Interface mutations in an antibody Fv directed against YcfA

The target is the predicted RNA-binding protein YcfA from Bacilli (dsRBD-like fold, HicA-like mRNA interferase family).

Target sequence: MPELPNVSGKELVSALQRAGWTVRRIEGSHYIMWKDGSPPFPIPVHGNKDLRKGTLKNILQQSGLTVEELIRILGK

Starting Fv, numbered sequentially along its heavy (H:) and light (L:) chains: VH: QVQLVQSGAEVKKPGSSVKVSCKASGGTFDNDAYHWVRQAPGQGLEWIGRIIPILGIINYNQKFKGRATITADKSTSTAYMELSSLRSEDTAVYYCAREELRYDEPKTYWGQGTLVTVSS VL: QIQLTQSPSSLSASVGDRVTITCSASSSINFLYWYQQKPGKAPKAWIYYGSNLASGVPSRFSGSGSGTDYTLTISSLQPEDFATYYCQQEGSSQDTFGGGTKVEIK

This is the structural model for those sequences.
Amino acid sequence: MPELPNVSGKELVSALQRAGWTVRRIEGSHYIMWKDGSPPFPIPVHGNKDLRKGTLKNILQQSGLTVEELIRILGK
Amino acid sequence: QVQLVQSGAEVKKPGSSVKVSCKASGGTFDNDAYHWVRQAPGQGLEWIGRIIPILGIINYNQKFKGRATITADKSTSTAYMELSSLRSEDTAVYYCAREELRYDEPKTYWGQGTLVTVSS
Amino acid sequence: QIQLTQSPSSLSASVGDRVTITCSASSSINFLYWYQQKPGKAPKAWIYYGSNLASGVPSRFSGSGSGTDYTLTISSLQPEDFATYYCQQEGSSQDTFGGGTKVEIK
């Protein structure tokens, strides 16, 4: 199983945009991600700070993005 | 107070390109969505696309993908829409619209419109 | 791409009339807006999220609906309400406008 990459909330929002997600609203430090036909979910964005691995794992699960797809989108 | 000021009217020949600007004042430019919408004479509104500058998120109406290019310049708080390979059917008033993303009410502000006339 | 069909395309009405305009989507949508536009002017935001009045919109306007079927109602038409009304859906990648409903003085 590939290791989870180090990625910021900002980088993850950009990666999800390439996977067809958009930013619906911005609530404080949270970007509310939305894609037609899927439940929305928040991504915390704190400058260039990397997401905790648990938070990243939950976001991948909610978005349906695999670790392999994320790595490919990020060019890592 | 939020204002959007668009560039002036243009007359273009078929096959050329036009670039319309939309300068925003008031509020935070980067955090909002900027839409481009056109209206041909006597016709309804047609969505061209949008940009969210803070994240570089851009979406296009599929009809215009390949001909429309939407950009933003954060340093001047200006959004741009360029339409290439112009045809007479592209004659329209082109509007920019600013959608606020931070508030529960998704307030939308419109520019004054830019008339683009395509004639041979 | 989601299609929005507005009905009627135009109507004539008198001051004081109750007016209802419909907007039907080709598939279920989450975010439906209404705009008012007068000749020579940019559109104005009028109703957001199907039923919420934008700031400054008079209370004689109301919006309702969900899923595919939405309505805009004017309970007692006033002279300043003669305009064209557009519905719009906001999607994650695509937005769509309805064809508009022109409300004219009778």

All structures here are computed, so every effect on binding is a prediction and not a measurement.

(1) With H:N59→R + L:S92→L, the modelled interface deteriorates sharply, and the starting design remains the incumbent. L:S92 in CDR-L3 lies against target W34 and K35 and hydrogen-bonds with target D36, whereas H:N59 in CDR-H2 only grazes target T22. The variant cannot be placed reliably on the target. Leucine lacks serine's hydroxyl and may crowd this site, but the new arginine could also be responsible.

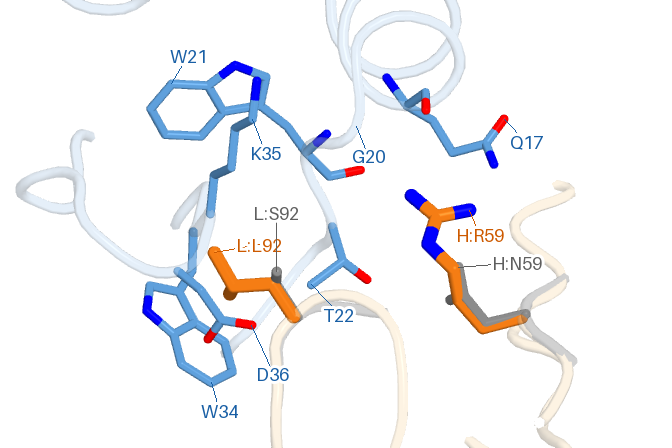
L:S92→L and H:N59→R are laid onto the incumbent's pose, with old side chains gray, new ones orange, and target residues including T22, W34, K35 and D36 blue. Only one of the repeated predictions is pictured each time, with dashes for its possible hydrogen bonds; only those that persist from model to model count as bonds in the text.

(2) H:R102→W + L:Y49→W is predicted to be severely damaging. In the incumbent, H:R102 in CDR-H3 rests on target I26, while L:Y49 in CDR-L2 lies against target R24 and hydrogen-bonds to R24 and R25. No dependable binding geometry emerges for the variant. A bulky indole may fit poorly at either site, but the pairing leaves open which.

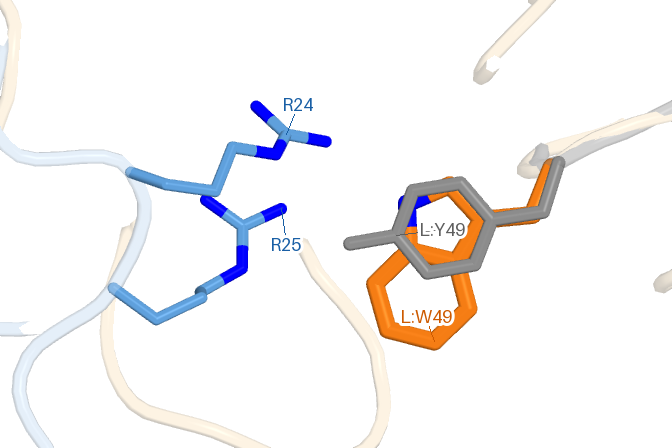
L:Y49→W is superimposed on the incumbent's pose beside target R24 and R25.

(3) The single mutation H:I57→H is predicted to be tolerated, without a gain that would displace the incumbent. This CDR-H2 isoleucine touches target Q17, in a helix, and V23, in a strand. Histidine keeps only the Q17 contact, which suggests that reaching V23 from here is not essential.

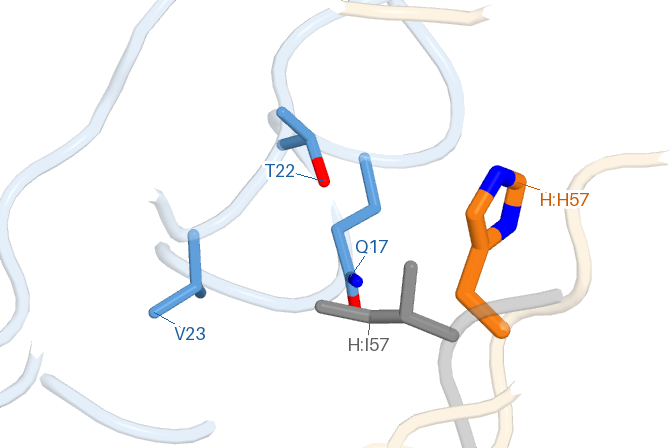
H:I57→H is shown with target Q17, T22 and V23.

(4) The variant L:N30→F + L:E90→D is expected to be a much weaker binder. L:N30 in CDR-L1 only brushes target W34, but L:E90 in CDR-L3 forms a salt bridge with target R24. Aspartate keeps the charge on a shorter side chain and may fail to reach the arginine. The variant's position on the target is uncertain, however, and crowding by the phenylalanine is also possible.

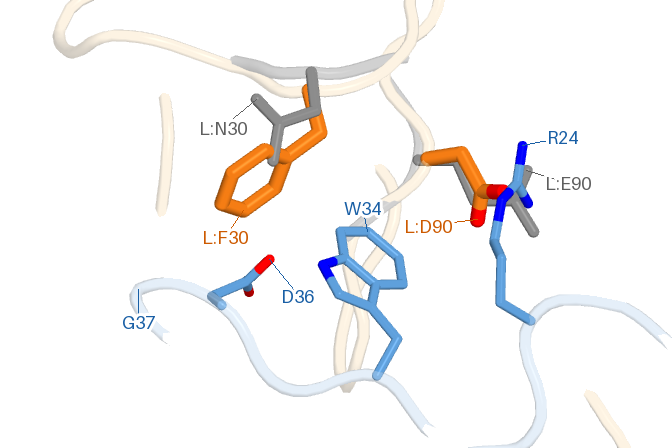
L:N30→F and L:E90→D are overlaid on the incumbent's pose near target R24, W34 and D36.

(5) Under H:E99→I + L:Q94→G, the modelled interaction gets far weaker. H:E99 in CDR-H3 forms salt bridges with target R24 and R25, while L:Q94 in CDR-L3 has no persistent target contact. The variant yields no trustworthy complex. Replacing an acid beside these arginines with a hydrocarbon is a plausible cause, although glycine could also loosen CDR-L3.

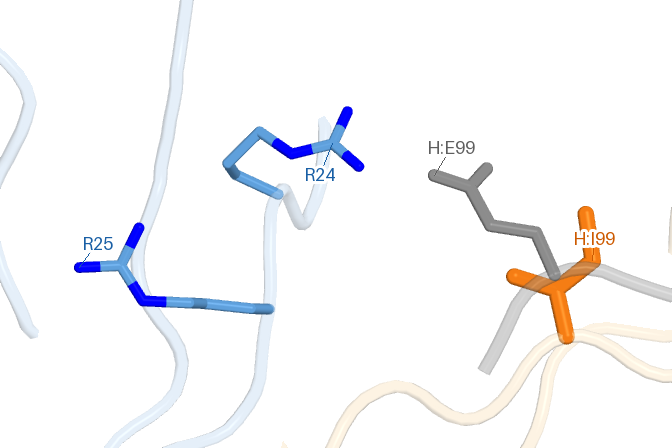
H:E99→I appears alongside target R24 and R25.

(6) Combining H:R50→N + L:E90→F makes the modelled interface deteriorate greatly. H:R50 in CDR-H2 has only a glancing contact with target T22, whereas L:E90 pairs with target R24, and the variant has no well-defined placement. Phenylalanine cannot form that salt bridge. As in variant 4, the result is consistent with a need for glutamate here, but a second mutation again prevents firm attribution.

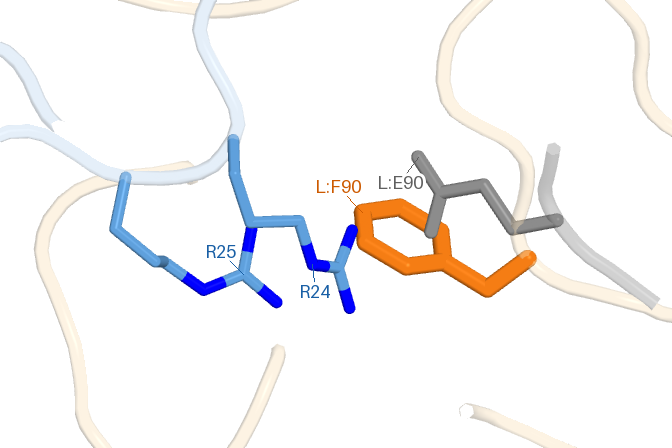
L:E90→F is laid onto the incumbent's pose next to target R24 and R25.

(7) For H:E99→I + H:T108→I, the prediction is a much weaker binder. The first mutation removes the charge that engages target R24 and R25, and the second alters a CDR-H3 residue with no lasting target contact. The new contacts cannot be assigned. Because variant 5 shares H:E99→I and the same outcome, suspicion falls on that mutation, though neither variant isolates it.

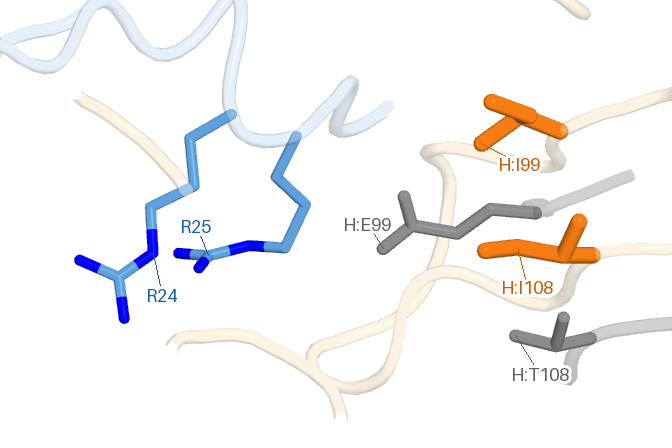
H:E99→I and H:T108→I are drawn with target R24 and R25.

(8) H:I57→L is predicted to be damaging. Isoleucine sits against target Q17 and V23, whereas the leucine variant settles into no reliable orientation. Since these side chains are isomers and the more polar histidine is tolerated, hydrophobicity alone does not account for the result. Shape may matter, but the contacts do not show how.

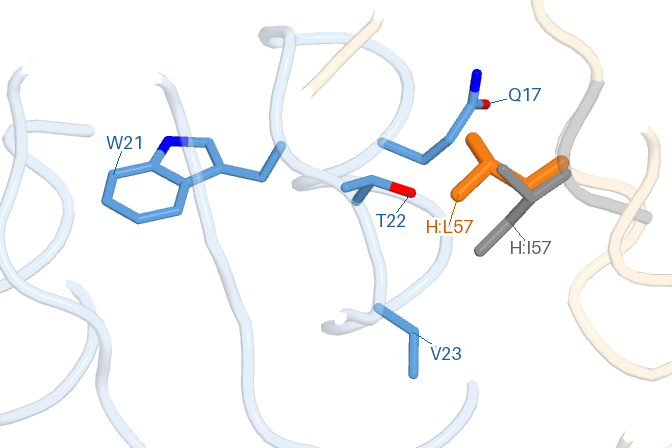
H:I57→L is superimposed on the incumbent's pose among target Q17, W21, T22 and V23.

(9) After L:Y49→L, the modelled interaction is about as strong as before, and the incumbent stays. Leucine loses the tyrosine's hydrogen bonds to target R24 and R25 and merely skims R24. H:E99 also loses its salt bridge to target R24, but H:D104 gains salt bridges to R24 and R25. This rearrangement may compensate for the missing tyrosine.

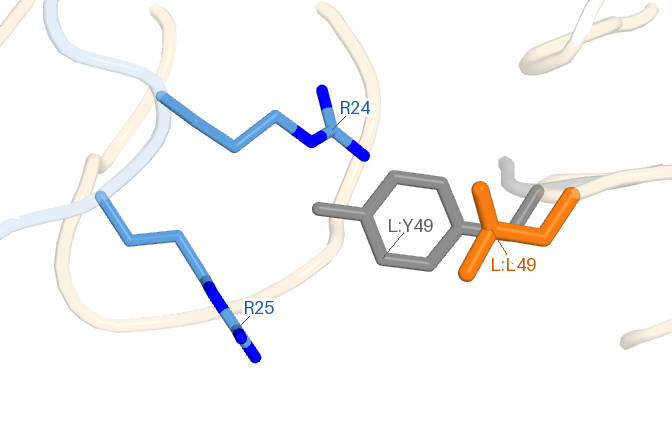
L:Y49→L is shown beside target R24 and R25.

(10) With L:N30→T + L:S93→T, the modelled interface improves, and this variant becomes the incumbent. L:T30 settles against target W34, which the asparagine only brushes. In CDR-L3, L:T93 exchanges the serine's marginal contact with target D36 for packing against target G20, and neighbouring L:S92 gains a hydrogen bond to the G20 backbone. Threonine offers a methyl group while staying small and polar, which may suit these close approaches. The contribution of each mutation is unresolved.

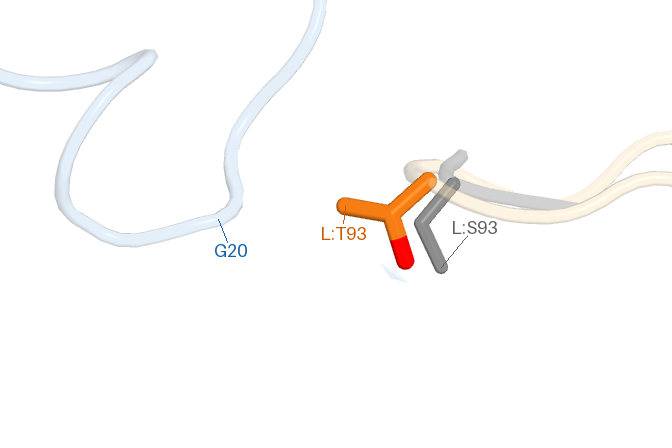
L:S93→T is shown with target G20.

(11) H:N31→T + H:Y103→G is predicted to be advantageous, and both mutations pass into the new incumbent. Each position keeps its contact: H:T31 in CDR-H1 rests on target I26, and H:G103 in CDR-H3 hydrogen-bonds through its backbone to target R25. Elsewhere, the backbones of H:E100 and H:L101 gain hydrogen bonds to target R25, H:R102 gains one to the target G28 backbone, and L:Y49 loses its bond to target R24. Glycine's flexibility may let CDR-H3 fit more closely, although the threonine could contribute as well.

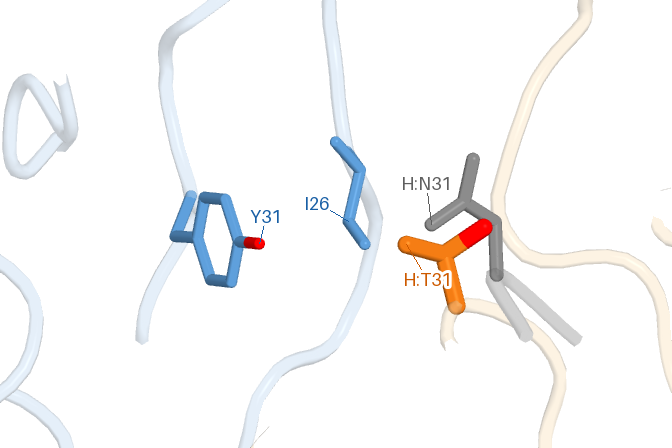
H:N31→T appears with target I26 and Y31.

(12) H:I57→M leaves the predicted strength of binding essentially unchanged and is not retained. Methionine preserves the contacts with target Q17 and V23 and also reaches T22. H:L55 trades contact with target K10 for V23, and the H:I58 backbone gains a hydrogen bond to target Q17. The site evidently accommodates a longer, flexible side chain, but the added contacts bring no clear benefit.

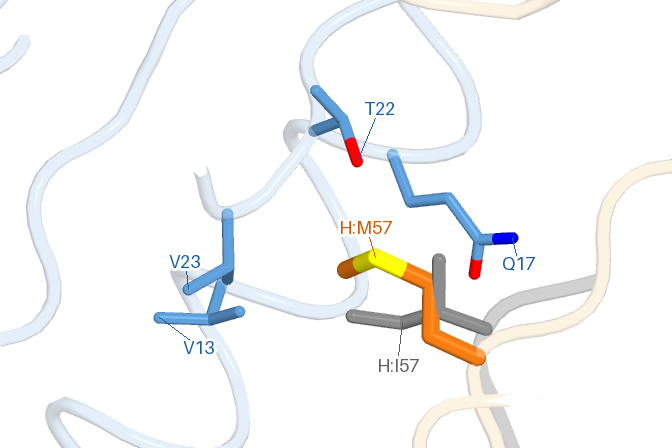
H:I57→M is drawn among target V13, Q17, T22 and V23.

(13) Introducing H:R102→S + L:T30→N makes the modelled interaction much weaker. H:S102 keeps the backbone hydrogen bond to target R25 and bonds to the target I26 backbone, but it loses the arginine's packing against I26 and its bond to target G28. L:N30 lies against target W34, which L:T30 only grazes in this incumbent, and L:Y49 regains its bond to target R24. Losing the long arginine side chain is a plausible cause, but the light-chain mutation also reverses part of variant 10.

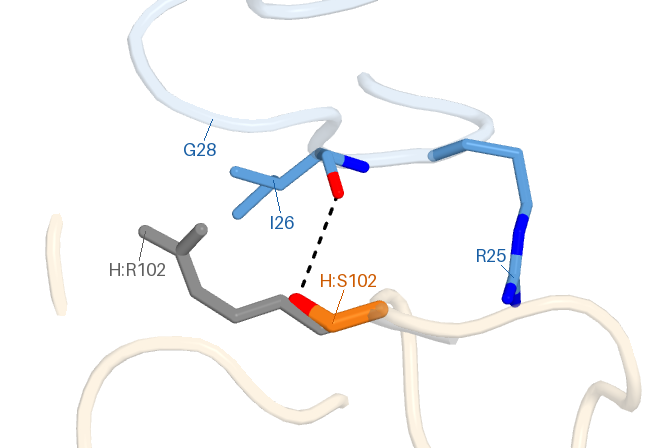
H:R102→S is shown with target R25, I26 and G28.

(14) The variant H:L101→I + H:E105→N, altered twice in CDR-H3, is expected to be a weaker binder. H:I101 retains the leucine's backbone hydrogen bonds with target R25 and I26 and its packing against I26. H:N105, like the glutamate, scarcely reaches target R25. L:Y49 recovers its bond to target R24, while H:R102 loses its bond to target G28, as in variant 13. Branching near the backbone may shift the loop, or removing a negative charge may lessen attraction to the target arginines.

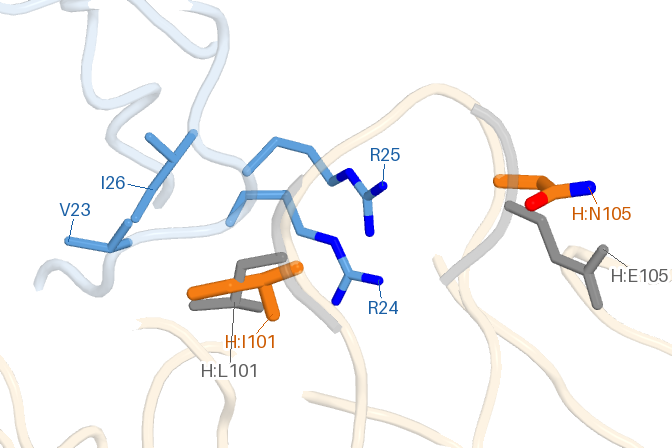
H:L101→I and H:E105→N appear beside target V23, R24, R25 and I26.

(15) H:I52→S + H:L101→W is predicted to be highly damaging. H:I52 in CDR-H2 lightly touches target T22 and V23, while H:L101 lies against target I26 and bonds to it backbone to backbone. The variant has no convincing bound arrangement. Tryptophan may be too large for such a close approach to the strand, and serine may remove hydrophobic support from CDR-H2.

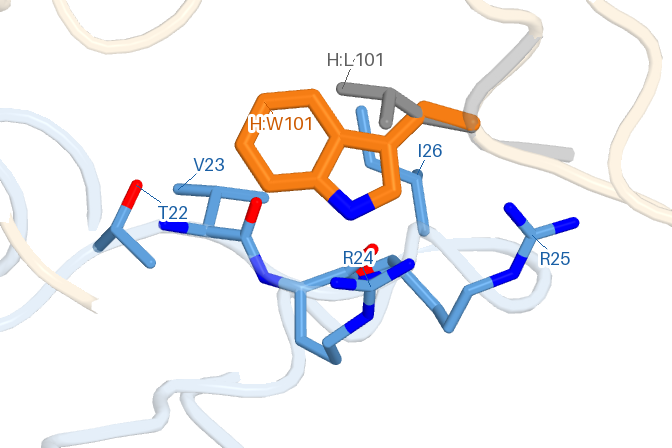
H:L101→W is overlaid on the incumbent's pose along target T22 to I26.

(16) Together, H:T108→I + L:T30→S are predicted to be tolerated, leaving the incumbent in place. L:S30 rests against target W34, which the threonine only skims, so either small hydroxyl residue seems acceptable. H:I108, like the threonine it replaces, makes no persistent target contact. Its apparent neutrality strengthens the inference that H:E99→I causes the loss in variant 7.

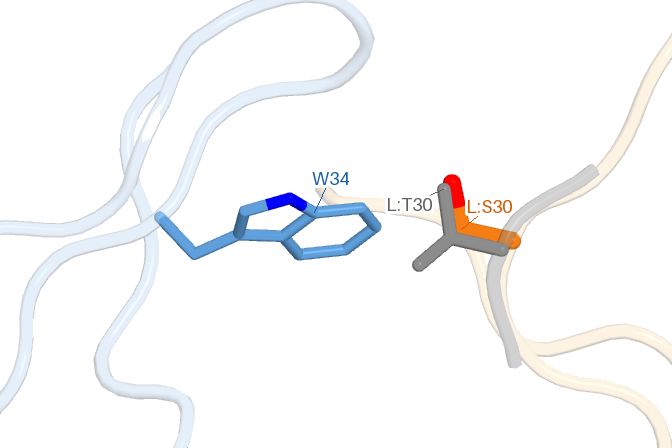
L:T30→S is shown next to target W34.

(17) With H:I58→A, the modelled interaction gets stronger, and the variant becomes the incumbent. This CDR-H2 isoleucine only grazes target Q17, and alanine makes no lasting target contact. Neighbouring H:I57 gains packing against target S14, while H:L55 loses contact with target K10 and H:E99 loses its salt bridge to target R24. The smaller side chain may let CDR-H2 settle against the helix, but the contacts do not fully explain the gain.

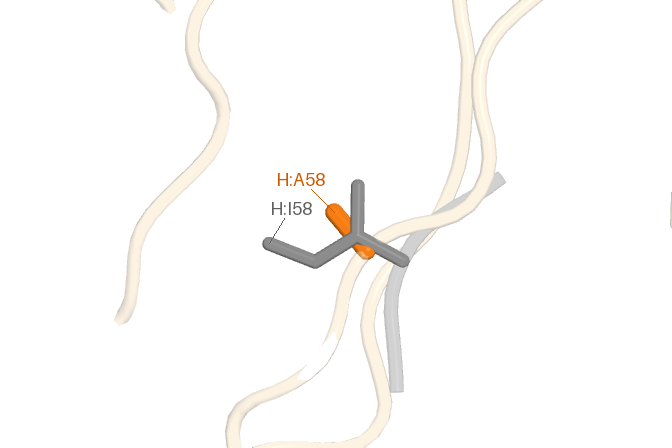
H:I58→A is shown with no target residue close enough to be drawn.

Variant 17 is the best design overall and is expected to be a much stronger binder than the starting Fv. It carries H:N31→T + H:I58→A + H:Y103→G + L:N30→T + L:S93→T.

Final sequence: VH: QVQLVQSGAEVKKPGSSVKVSCKASGGTFDTDAYHWVRQAPGQGLEWIGRIIPILGIANYNQKFKGRATITADKSTSTAYMELSSLRSEDTAVYYCAREELRGDEPKTYWGQGTLVTVSS VL: QIQLTQSPSSLSASVGDRVTITCSASSSITFLYWYQQKPGKAPKAWIYYGSNLASGVPSRFSGSGSGTDYTLTISSLQPEDFATYYCQQEGSTQDTFGGGTKVEIK

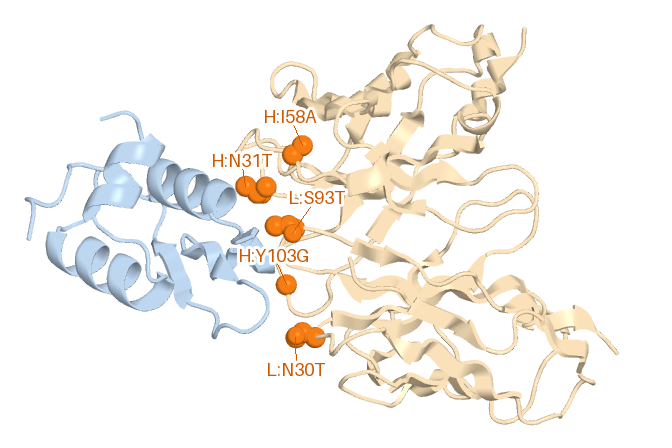
The whole final complex is shown with the target pale blue, the binder pale orange, and side chains that differ from the start as orange spheres.

The predictions favor a binder organized around target strand residues R24, R25 and I26. The CDR-H3 backbone from H:E100 to H:G103 hydrogen-bonds to target R25, while H:T31, H:L101 and H:R102 cover target I26. The preferred loop has a medium-sized aliphatic residue at H:101, a long hydrogen-bond donor at H:102 that reaches target G28, and glycine at H:103. Target R24 is met by the carboxylate of L:E90, the hydroxyl of L:Y33 and the ring of L:F31. Glutamate also appears worth keeping at H:99, although it is not among the final design's steady contacts.

Around target G20 and W34 to D36, the predictions favor small hydroxyl side chains at L:30, L:92 and L:93. In CDR-H2, hydrophobic H:I52 meets target V23, and H:L55 and H:I57 lie along the target helix. Alanine is preferred to isoleucine at H:58, and H:57 accepts histidine or methionine but fares worse with leucine.

The predictions disfavor removing or shortening the acids near the target arginines, truncating H:R102, and placing bulky residues at L:92 or H:101. These cautions rest on paired mutations, so they are less certain for any one position than the preferences at H:57 and H:58.